A binder for this site on an acyl-CoA thioesterase from Bacillales faces a mixed chemical problem. The target's strands and loops display aromatic and aliphatic side chains among acids and bases, so covering the nonpolar surface also means accommodating charged groups that would otherwise face water.

The target sequence is: MENYRFPSDSKIVSTDQVLINDLNNYNTLFGGVLMKKIDNNATLSARRHARVKECVTASTDSVEFLYPITQSDSVCIESYVVYTGEKSMEIFCKVISEDMITAERKIAAVAFLTFV

The starting design, a 94-residue minibinder, is: SITRAQMRELLVELARLANASGSVDEFRTAMLDAVEEAYREYGGISEEEIARRIAELSADYDAAVAAAGPDATPEDVFDDVVDMVAANMGFIVN

Co-folded model of the target and the binder:
Amino acid sequence: MENYRFPSDSKIVSTDQVLINDLNNYNTLFGGVLMKKIDNNATLSARRHARVKECVTASTDSVEFLYPITQSDSVCIESYVVYTGEKSMEIFCKVISEDMITAERKIAAVAFLTFV
Amino acid sequence: SITRAQMRELLVELARLANASGSVDEFRTAMLDAVEEAYREYGGISEEEIARRIAELSADYDAAVAAAGPDATPEDVFDDVVDMVAANMGFIVN
């Protein structure tokens, strides 16, 4: 086996509750609040992979909102490196909502970010 | 061969399929069909080689489901699917 690593080797997981102040007029989580959480989590994945104190987001390559996140949900953000270039890393981020009443879980969003 | 952009599209589709699948059995079928389609459209390999890679992927999936247990949902195995699809298609992290 060559000295390759699996995506899961850089996995960072965070879990938060949805706060009423973070909701829009439709009682769903503001996209900007979610993007901040995504960027923070993805930054840690990039740092874990490269073993550096700092790296910077070069781009948010895509974000797909798949399912709304509401006040009754918790938000779990998972991210890991899925591609490496010479001086860059691409991070996949998965946002999982769990309805705290019903226990139903959905992949609420996925995102791809490039760090340098 | 498969580009980074095509891999991103595949992973987004797999997330949609995981949400739409009511069981790991439904997700298995949907996931394998999606990867096979990606191979046919972008992979540049023979049908025989596609079949070989899909057989390997199906075995990997079955092992992940077995490890996750009898109550596993598609979401429970999704990260394993990302790892195994990336490896199957040659997207290995250095």

All structures and binding outcomes here are computed predictions, not measurements. The binder meets the target mainly through helix 1, helix 4 and its C-terminal loop. Each trial edits the template, meaning the best design so far.

Trial 1 changes Leu11 to Met and Asn19 to Asp in helix 1, and predicted binding is about the same. Met11 keeps target Phe112 and adds Phe92, while Asp19 preserves the hydrogen bond to the target's Ile107 backbone. Both take over the old roles, and neither is kept.

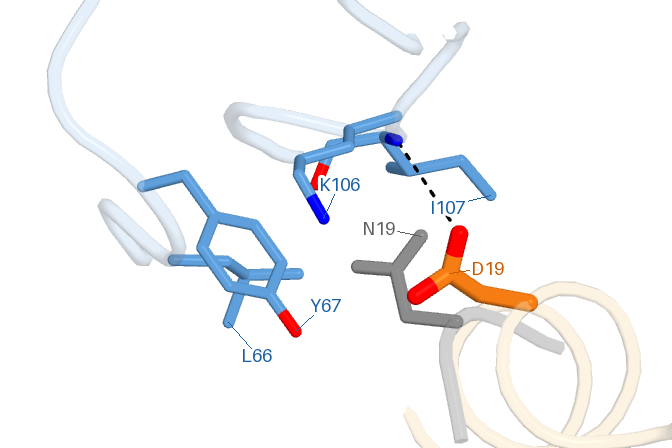
Asn19 to Asp, with the old side chain gray, the new one orange, and target Leu66, Tyr67, Lys106 and Ile107 blue. Here and below, any dashes link polar atoms that lie close in one sampled model; the text goes by what most predictions agree on, which may be fewer bonds.

Trial 2 changes Asp83 to Met in helix 4 and Ile92 to Pro in the loop, giving a better predicted binder and a new template. Asp83 touches target Pro7 and hydrogen-bonds to Ser8, whereas Met83 spreads across Tyr4, Arg5, Pro7, Tyr80 and Val82, a largely nonpolar patch. Pro92 trades contact with target Tyr4 for a backbone hydrogen bond to Thr84. Either edit could explain the gain.

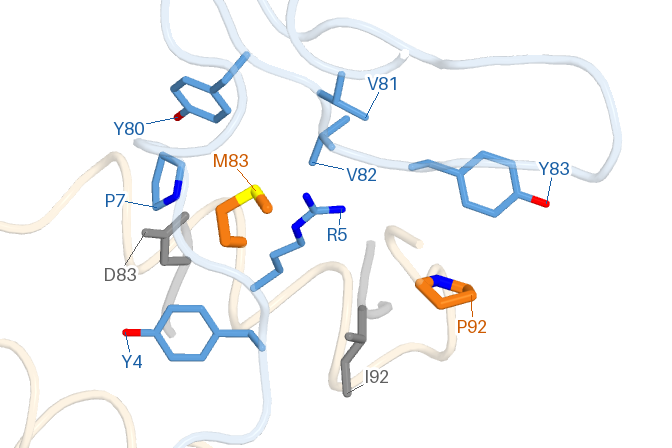
Asp83 to Met and Ile92 to Pro, with target Tyr4, Pro7, Tyr80 and Tyr83.

Trial 3, Ala15 to Gly in helix 1, yields a poorer predicted binder. Alanine's methyl group rests against target Ile107, which glycine only grazes. Lost packing and glycine's weak helix preference are both plausible causes.

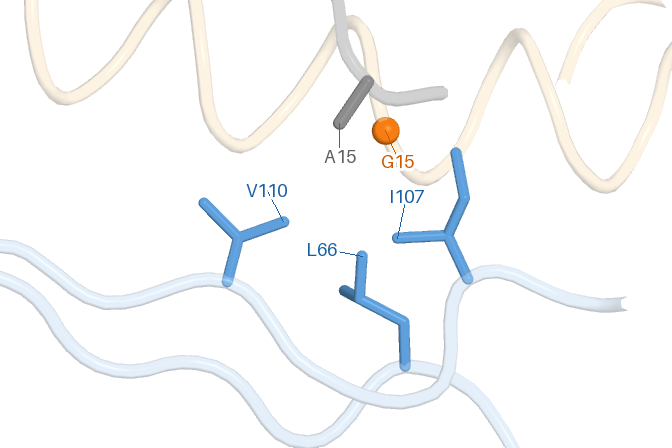
Ala15 to Gly, with target Leu66, Ile107 and Val110.

In trial 4, Val93 to Leu in the loop makes a poorer predicted binder. Valine contacts target Arg5, Val81 and Val82, but leucine retains only Val82, suggesting that shape matters beyond hydrophobicity.

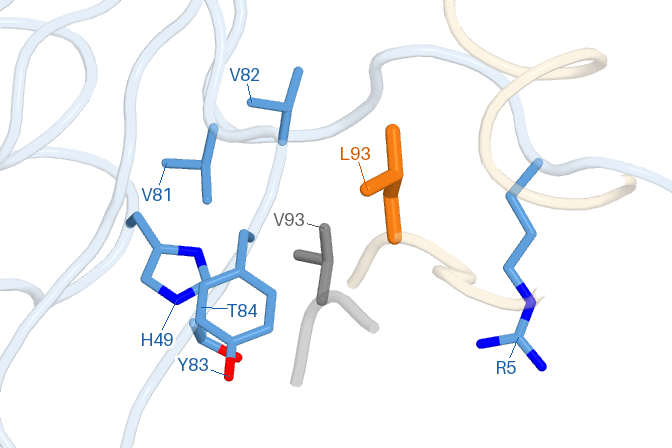
Val93 to Leu, with target Arg5, Val81 and Val82.

Trial 5 changes Asp79 to Asn and Asp80 to Asn in helix 4, leaving predicted binding essentially level and the template unchanged. Asp79 forms salt bridges with target Lys11 and Lys94 but sits near the like-charged Glu78. Asn79 hydrogen-bonds to Glu78, Tyr80 and Lys94, while Asn80 loses contact with target Tyr4. Gains and losses may cancel.

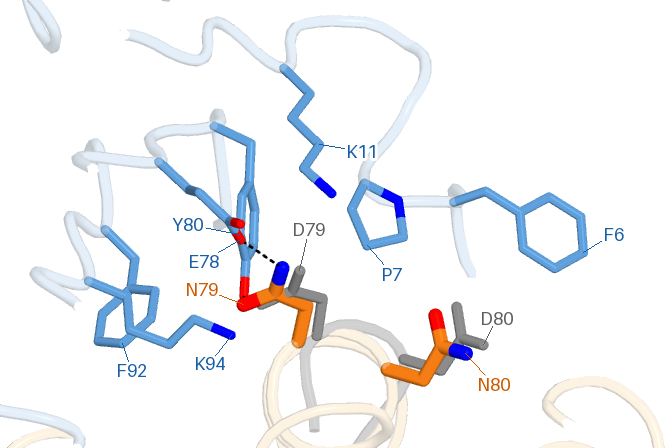
Asp79 to Asn and Asp80 to Asn, with target Lys11, Glu78, Tyr80 and Lys94.

Trial 6 pairs Asp79 to Arg with Phe91 to Glu, and the result is a far poorer predicted binder. Arg79 bridges to target Glu78 but loses Lys94 and brings positive charge near Lys11. In the loop, Glu91 gives up most of phenylalanine's contact with target Tyr83. Both changes may be costly.

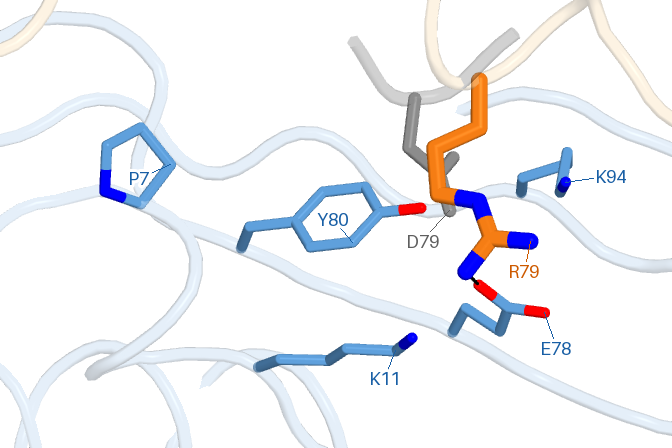
Asp79 to Arg, with target Lys11, Glu78 and Lys94.

Trial 7, Leu11 to Met with Glu56 to Gly, gives a comparable predicted binder and is set aside. Met11 still lies against target Phe112. Gly56, in helix 3, loses a hydrogen bond to target Asn3, which seems to contribute little.

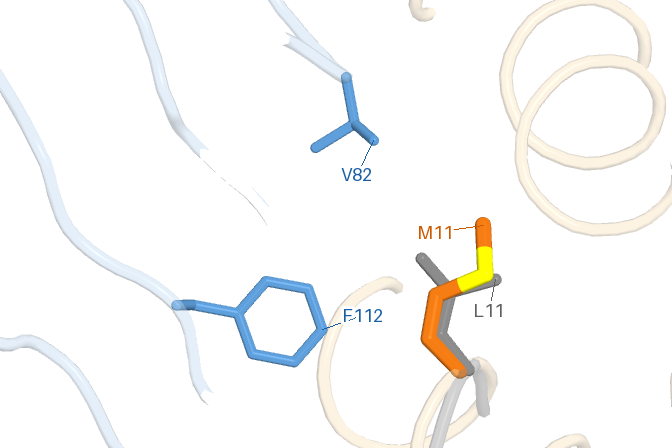
Leu11 to Met, with target Val82 and Phe112.

Trial 8 changes the terminal Asn94 to Gln with no appreciable predicted effect, so the template stands. Both residues bond to target Arg5, His49 and Thr84 through backbone hydrogen bonds, probably making the extra length unimportant.

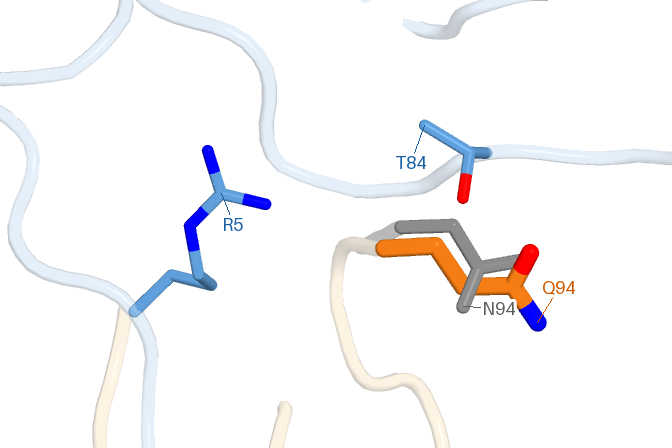
Asn94 to Gln, with target Arg5 and Thr84.

Trial 9 combines Arg8 to Ile, Ala15 to Trp, Ala64 to Leu and Asn94 to Thr, producing a much poorer predicted binder. Ile8, in helix 1, loses the salt bridge to target Glu90 and puts a nonpolar group against Ser62 and Glu64. Trp15 adds bulk at target Ile107 without finding new partners, Leu64 makes no lasting contact, and Thr94 keeps target Thr84 but loses Arg5 and His49. The blame cannot be apportioned.

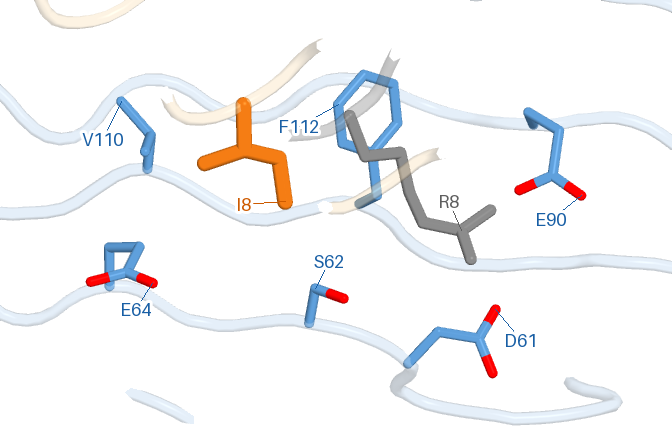
Arg8 to Ile, with target Ser62, Glu64, Glu90 and Phe112.

With Val93 to Tyr, trial 10 is about as good a predicted binder as the template, and valine stays. Unlike leucine, tyrosine preserves the contacts with target Arg5 and Val81, which may be why it is tolerated. It also hydrogen-bonds to target His49, although binder Asn94 loses its own bond there.

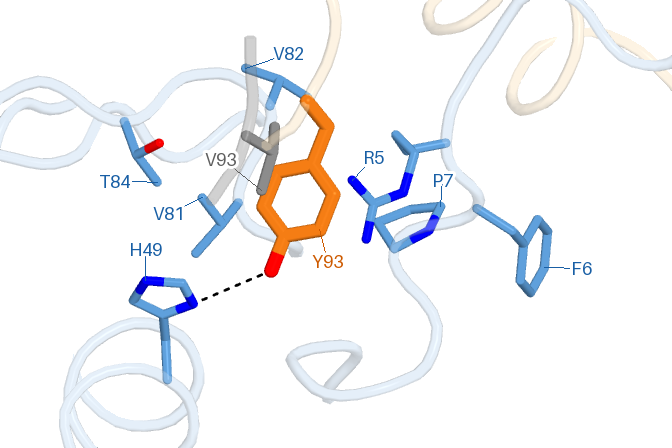
Val93 to Tyr, with target Arg5, His49, Val81 and Val82.

Trial 11 changes Arg8 to Gln and Asp60 to Tyr; this better predicted binder becomes the template. Gln8 stays against target Phe112 and replaces the Glu90 salt bridge with a hydrogen bond, while binder Arg4 gains a salt bridge to target Asp61. Tyr60, in helix 3, loses aspartate's contacts with target Asn3 and Tyr4. The rearranged polar network may help, but neither edit is tested alone.

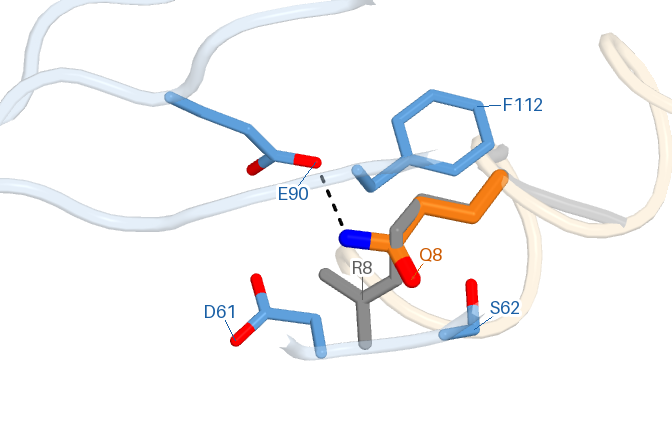
Arg8 to Gln, with target Asp61, Glu90 and Phe112.

Trial 12 brings together Gln8 to Leu, Glu56 to Asp, Glu75 to Asp and Asp79 to Thr, and is a far poorer predicted binder. Leu8 cannot hydrogen-bond to target Glu90, and Thr79 keeps a bond to target Lys94 but loses the salt bridges and the Tyr80 hydrogen bond. These look the likelier causes, since Asp75 in helix 4 still pairs with target Arg105 and Asp56 remains off the interface.

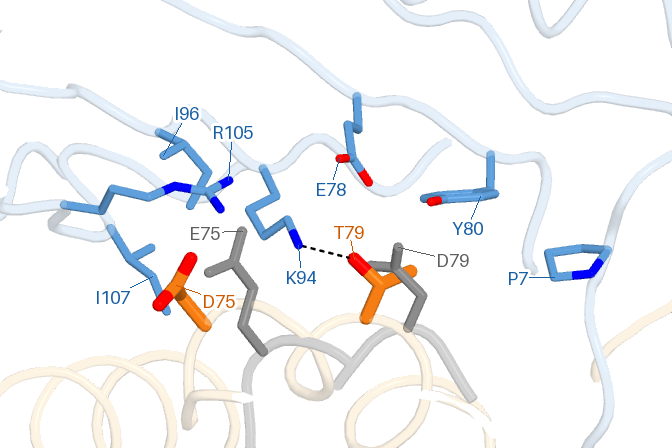
Asp79 to Thr and Glu75 to Asp, with target Tyr80, Lys94 and Arg105.

Trial 13, Val12 to Thr in helix 1, gives a better predicted binder and is carried forward. Both side chains touch target Glu64 and Val110, so the contacts do not explain the gain. A hydroxyl may simply suit the neighboring acid better than a methyl does.

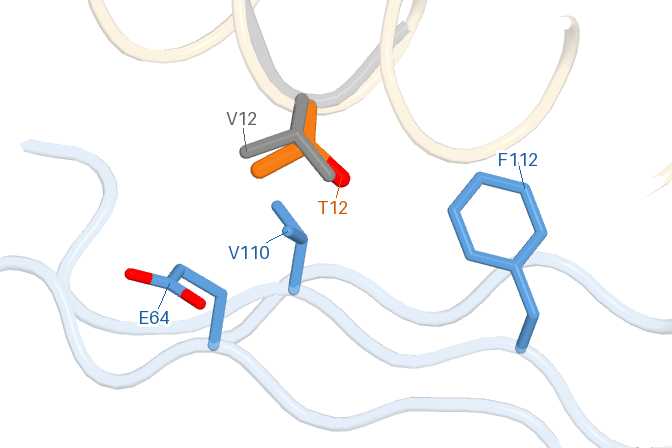
Val12 to Thr, with target Glu64, Val110 and Phe112.

In trial 14, Gln8 to Phe and Glu75 to Gln make a poorer predicted binder. Phe8 contacts a broader stretch of the target, including Val63, Val110 and Phe112, but forfeits hydrogen bonds to Asp61 and Glu90. Gln75 exchanges the salt bridge with target Arg105 for a bond to its backbone. The added packing apparently fails to repay the polar losses.

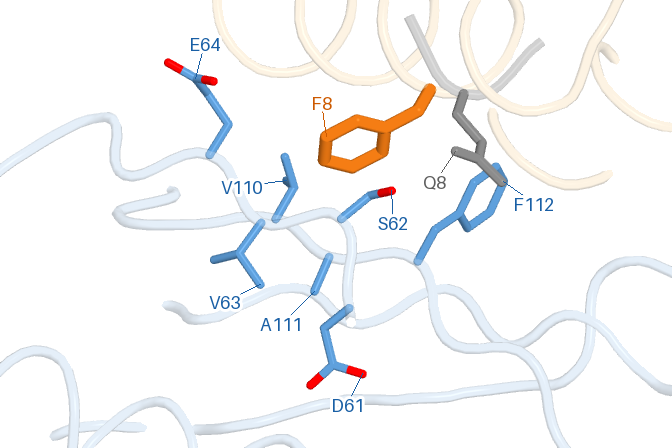
Gln8 to Phe, with target Asp61, Val63, Val110 and Phe112.

Trial 15 changes Ala18 to Gln, Ala20 to Arg, Asp79 to Asn and Val85 to Thr. It is a better predicted binder, and all four edits enter the template. Gln18 reaches from helix 1 onto target Ile107, and Asn79 turns the repulsion from target Glu78 into a hydrogen bond, at the price of its salt bridges. Arg20 and Thr85 make no persistent target contact, while binder Tyr60 now engages target Asn3. Asn79 also appears in the neutral trial 5, so it cannot take sole credit.

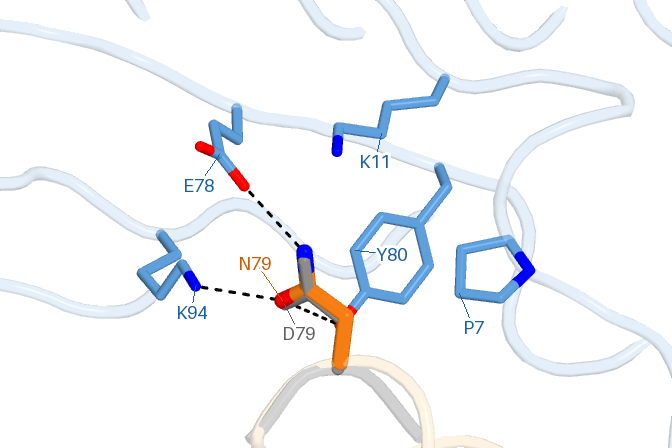
Asp79 to Asn, with target Lys11, Glu78, Tyr80 and Lys94.

Trial 16, Asn19 to Gln with Asp80 to Asn, yields a much poorer predicted binder. Gln19 keeps the bond to the target's Ile107 backbone but shifts its packing from Ile107 to Lys106. Binder Gln18 also loses Ile107, and Tyr60 loses target Asn3. Position 80 only skims the target either way, so the longer amide at 19 is the likelier culprit.

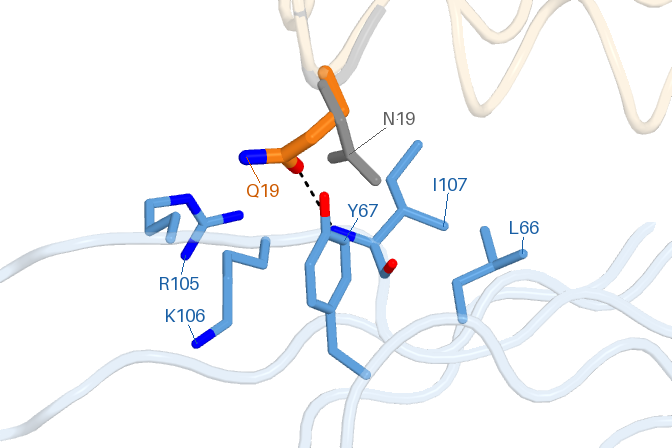
Asn19 to Gln, with target Tyr67, Lys106 and Ile107.

Trial 17 changes Asn79 to Met, giving a far poorer predicted binder. Methionine touches target Lys11 and Tyr80 but loses the hydrogen bonds to Glu78, Tyr80 and Lys94. This isolated edit suggests that the cluster needs a polar partner.

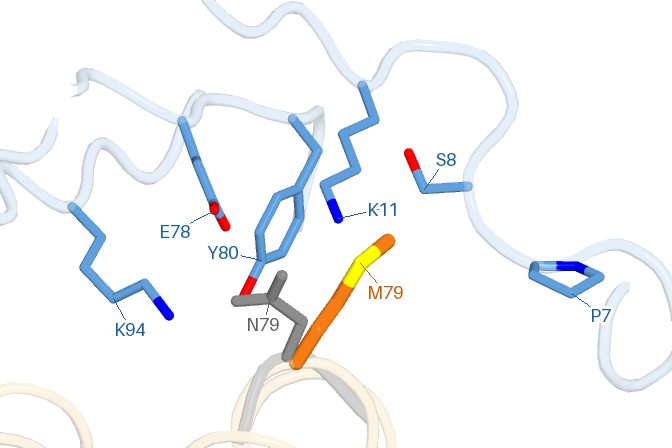
Asn79 to Met, with target Lys11, Glu78, Tyr80 and Lys94.

The best design comes from trial 15 and also carries the edits of trials 2, 11 and 13. It is a far better predicted binder than the start, with a confidently modelled interface.

Its sequence is: SITRAQMQELLTELARLQNRSGSVDEFRTAMLDAVEEAYREYGGISEEEIARRIAELSAYYDAAVAAAGPDATPEDVFNDVVMMTAANMGFPVN

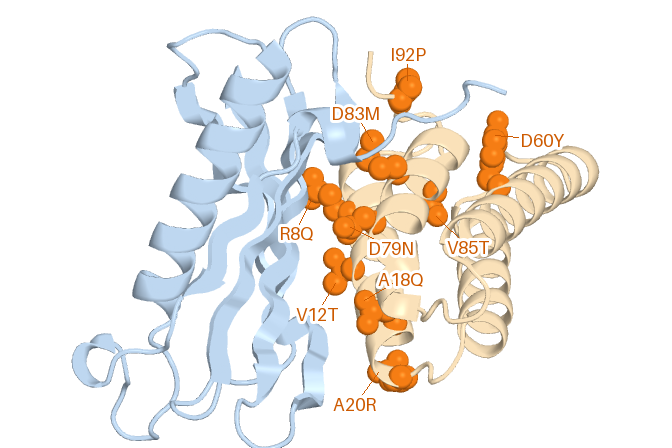
The final complex, with the target pale blue, the binder pale orange and side chains that differ from the start as orange spheres.

For this target, the predictions favor polar partners for the charged clusters and close packing between them. On binder helix 1, that means Arg4 and Gln8 facing target Asp61 and Glu90, a hydrophobic residue at 11 against target Phe112, threonine at 12, and Ala15, Gln18 and a short polar residue at 19 around target Ile107. On helix 4, they favor an acid at 75 for target Arg105, a compact hydrogen-bonding residue such as asparagine at 79, and nonpolar Phe78, Val82 and Met83. The binder's loop contributes Phe91 against target Tyr83, backbone bonds at 92 and 94, and valine or tyrosine at 93.

Single edits argue against glycine at binder position 15, methionine at 79 and leucine at 93. Combined edits caution, less firmly, against hydrophobic residues at 8, glutamine at 19, and arginine or threonine at 79.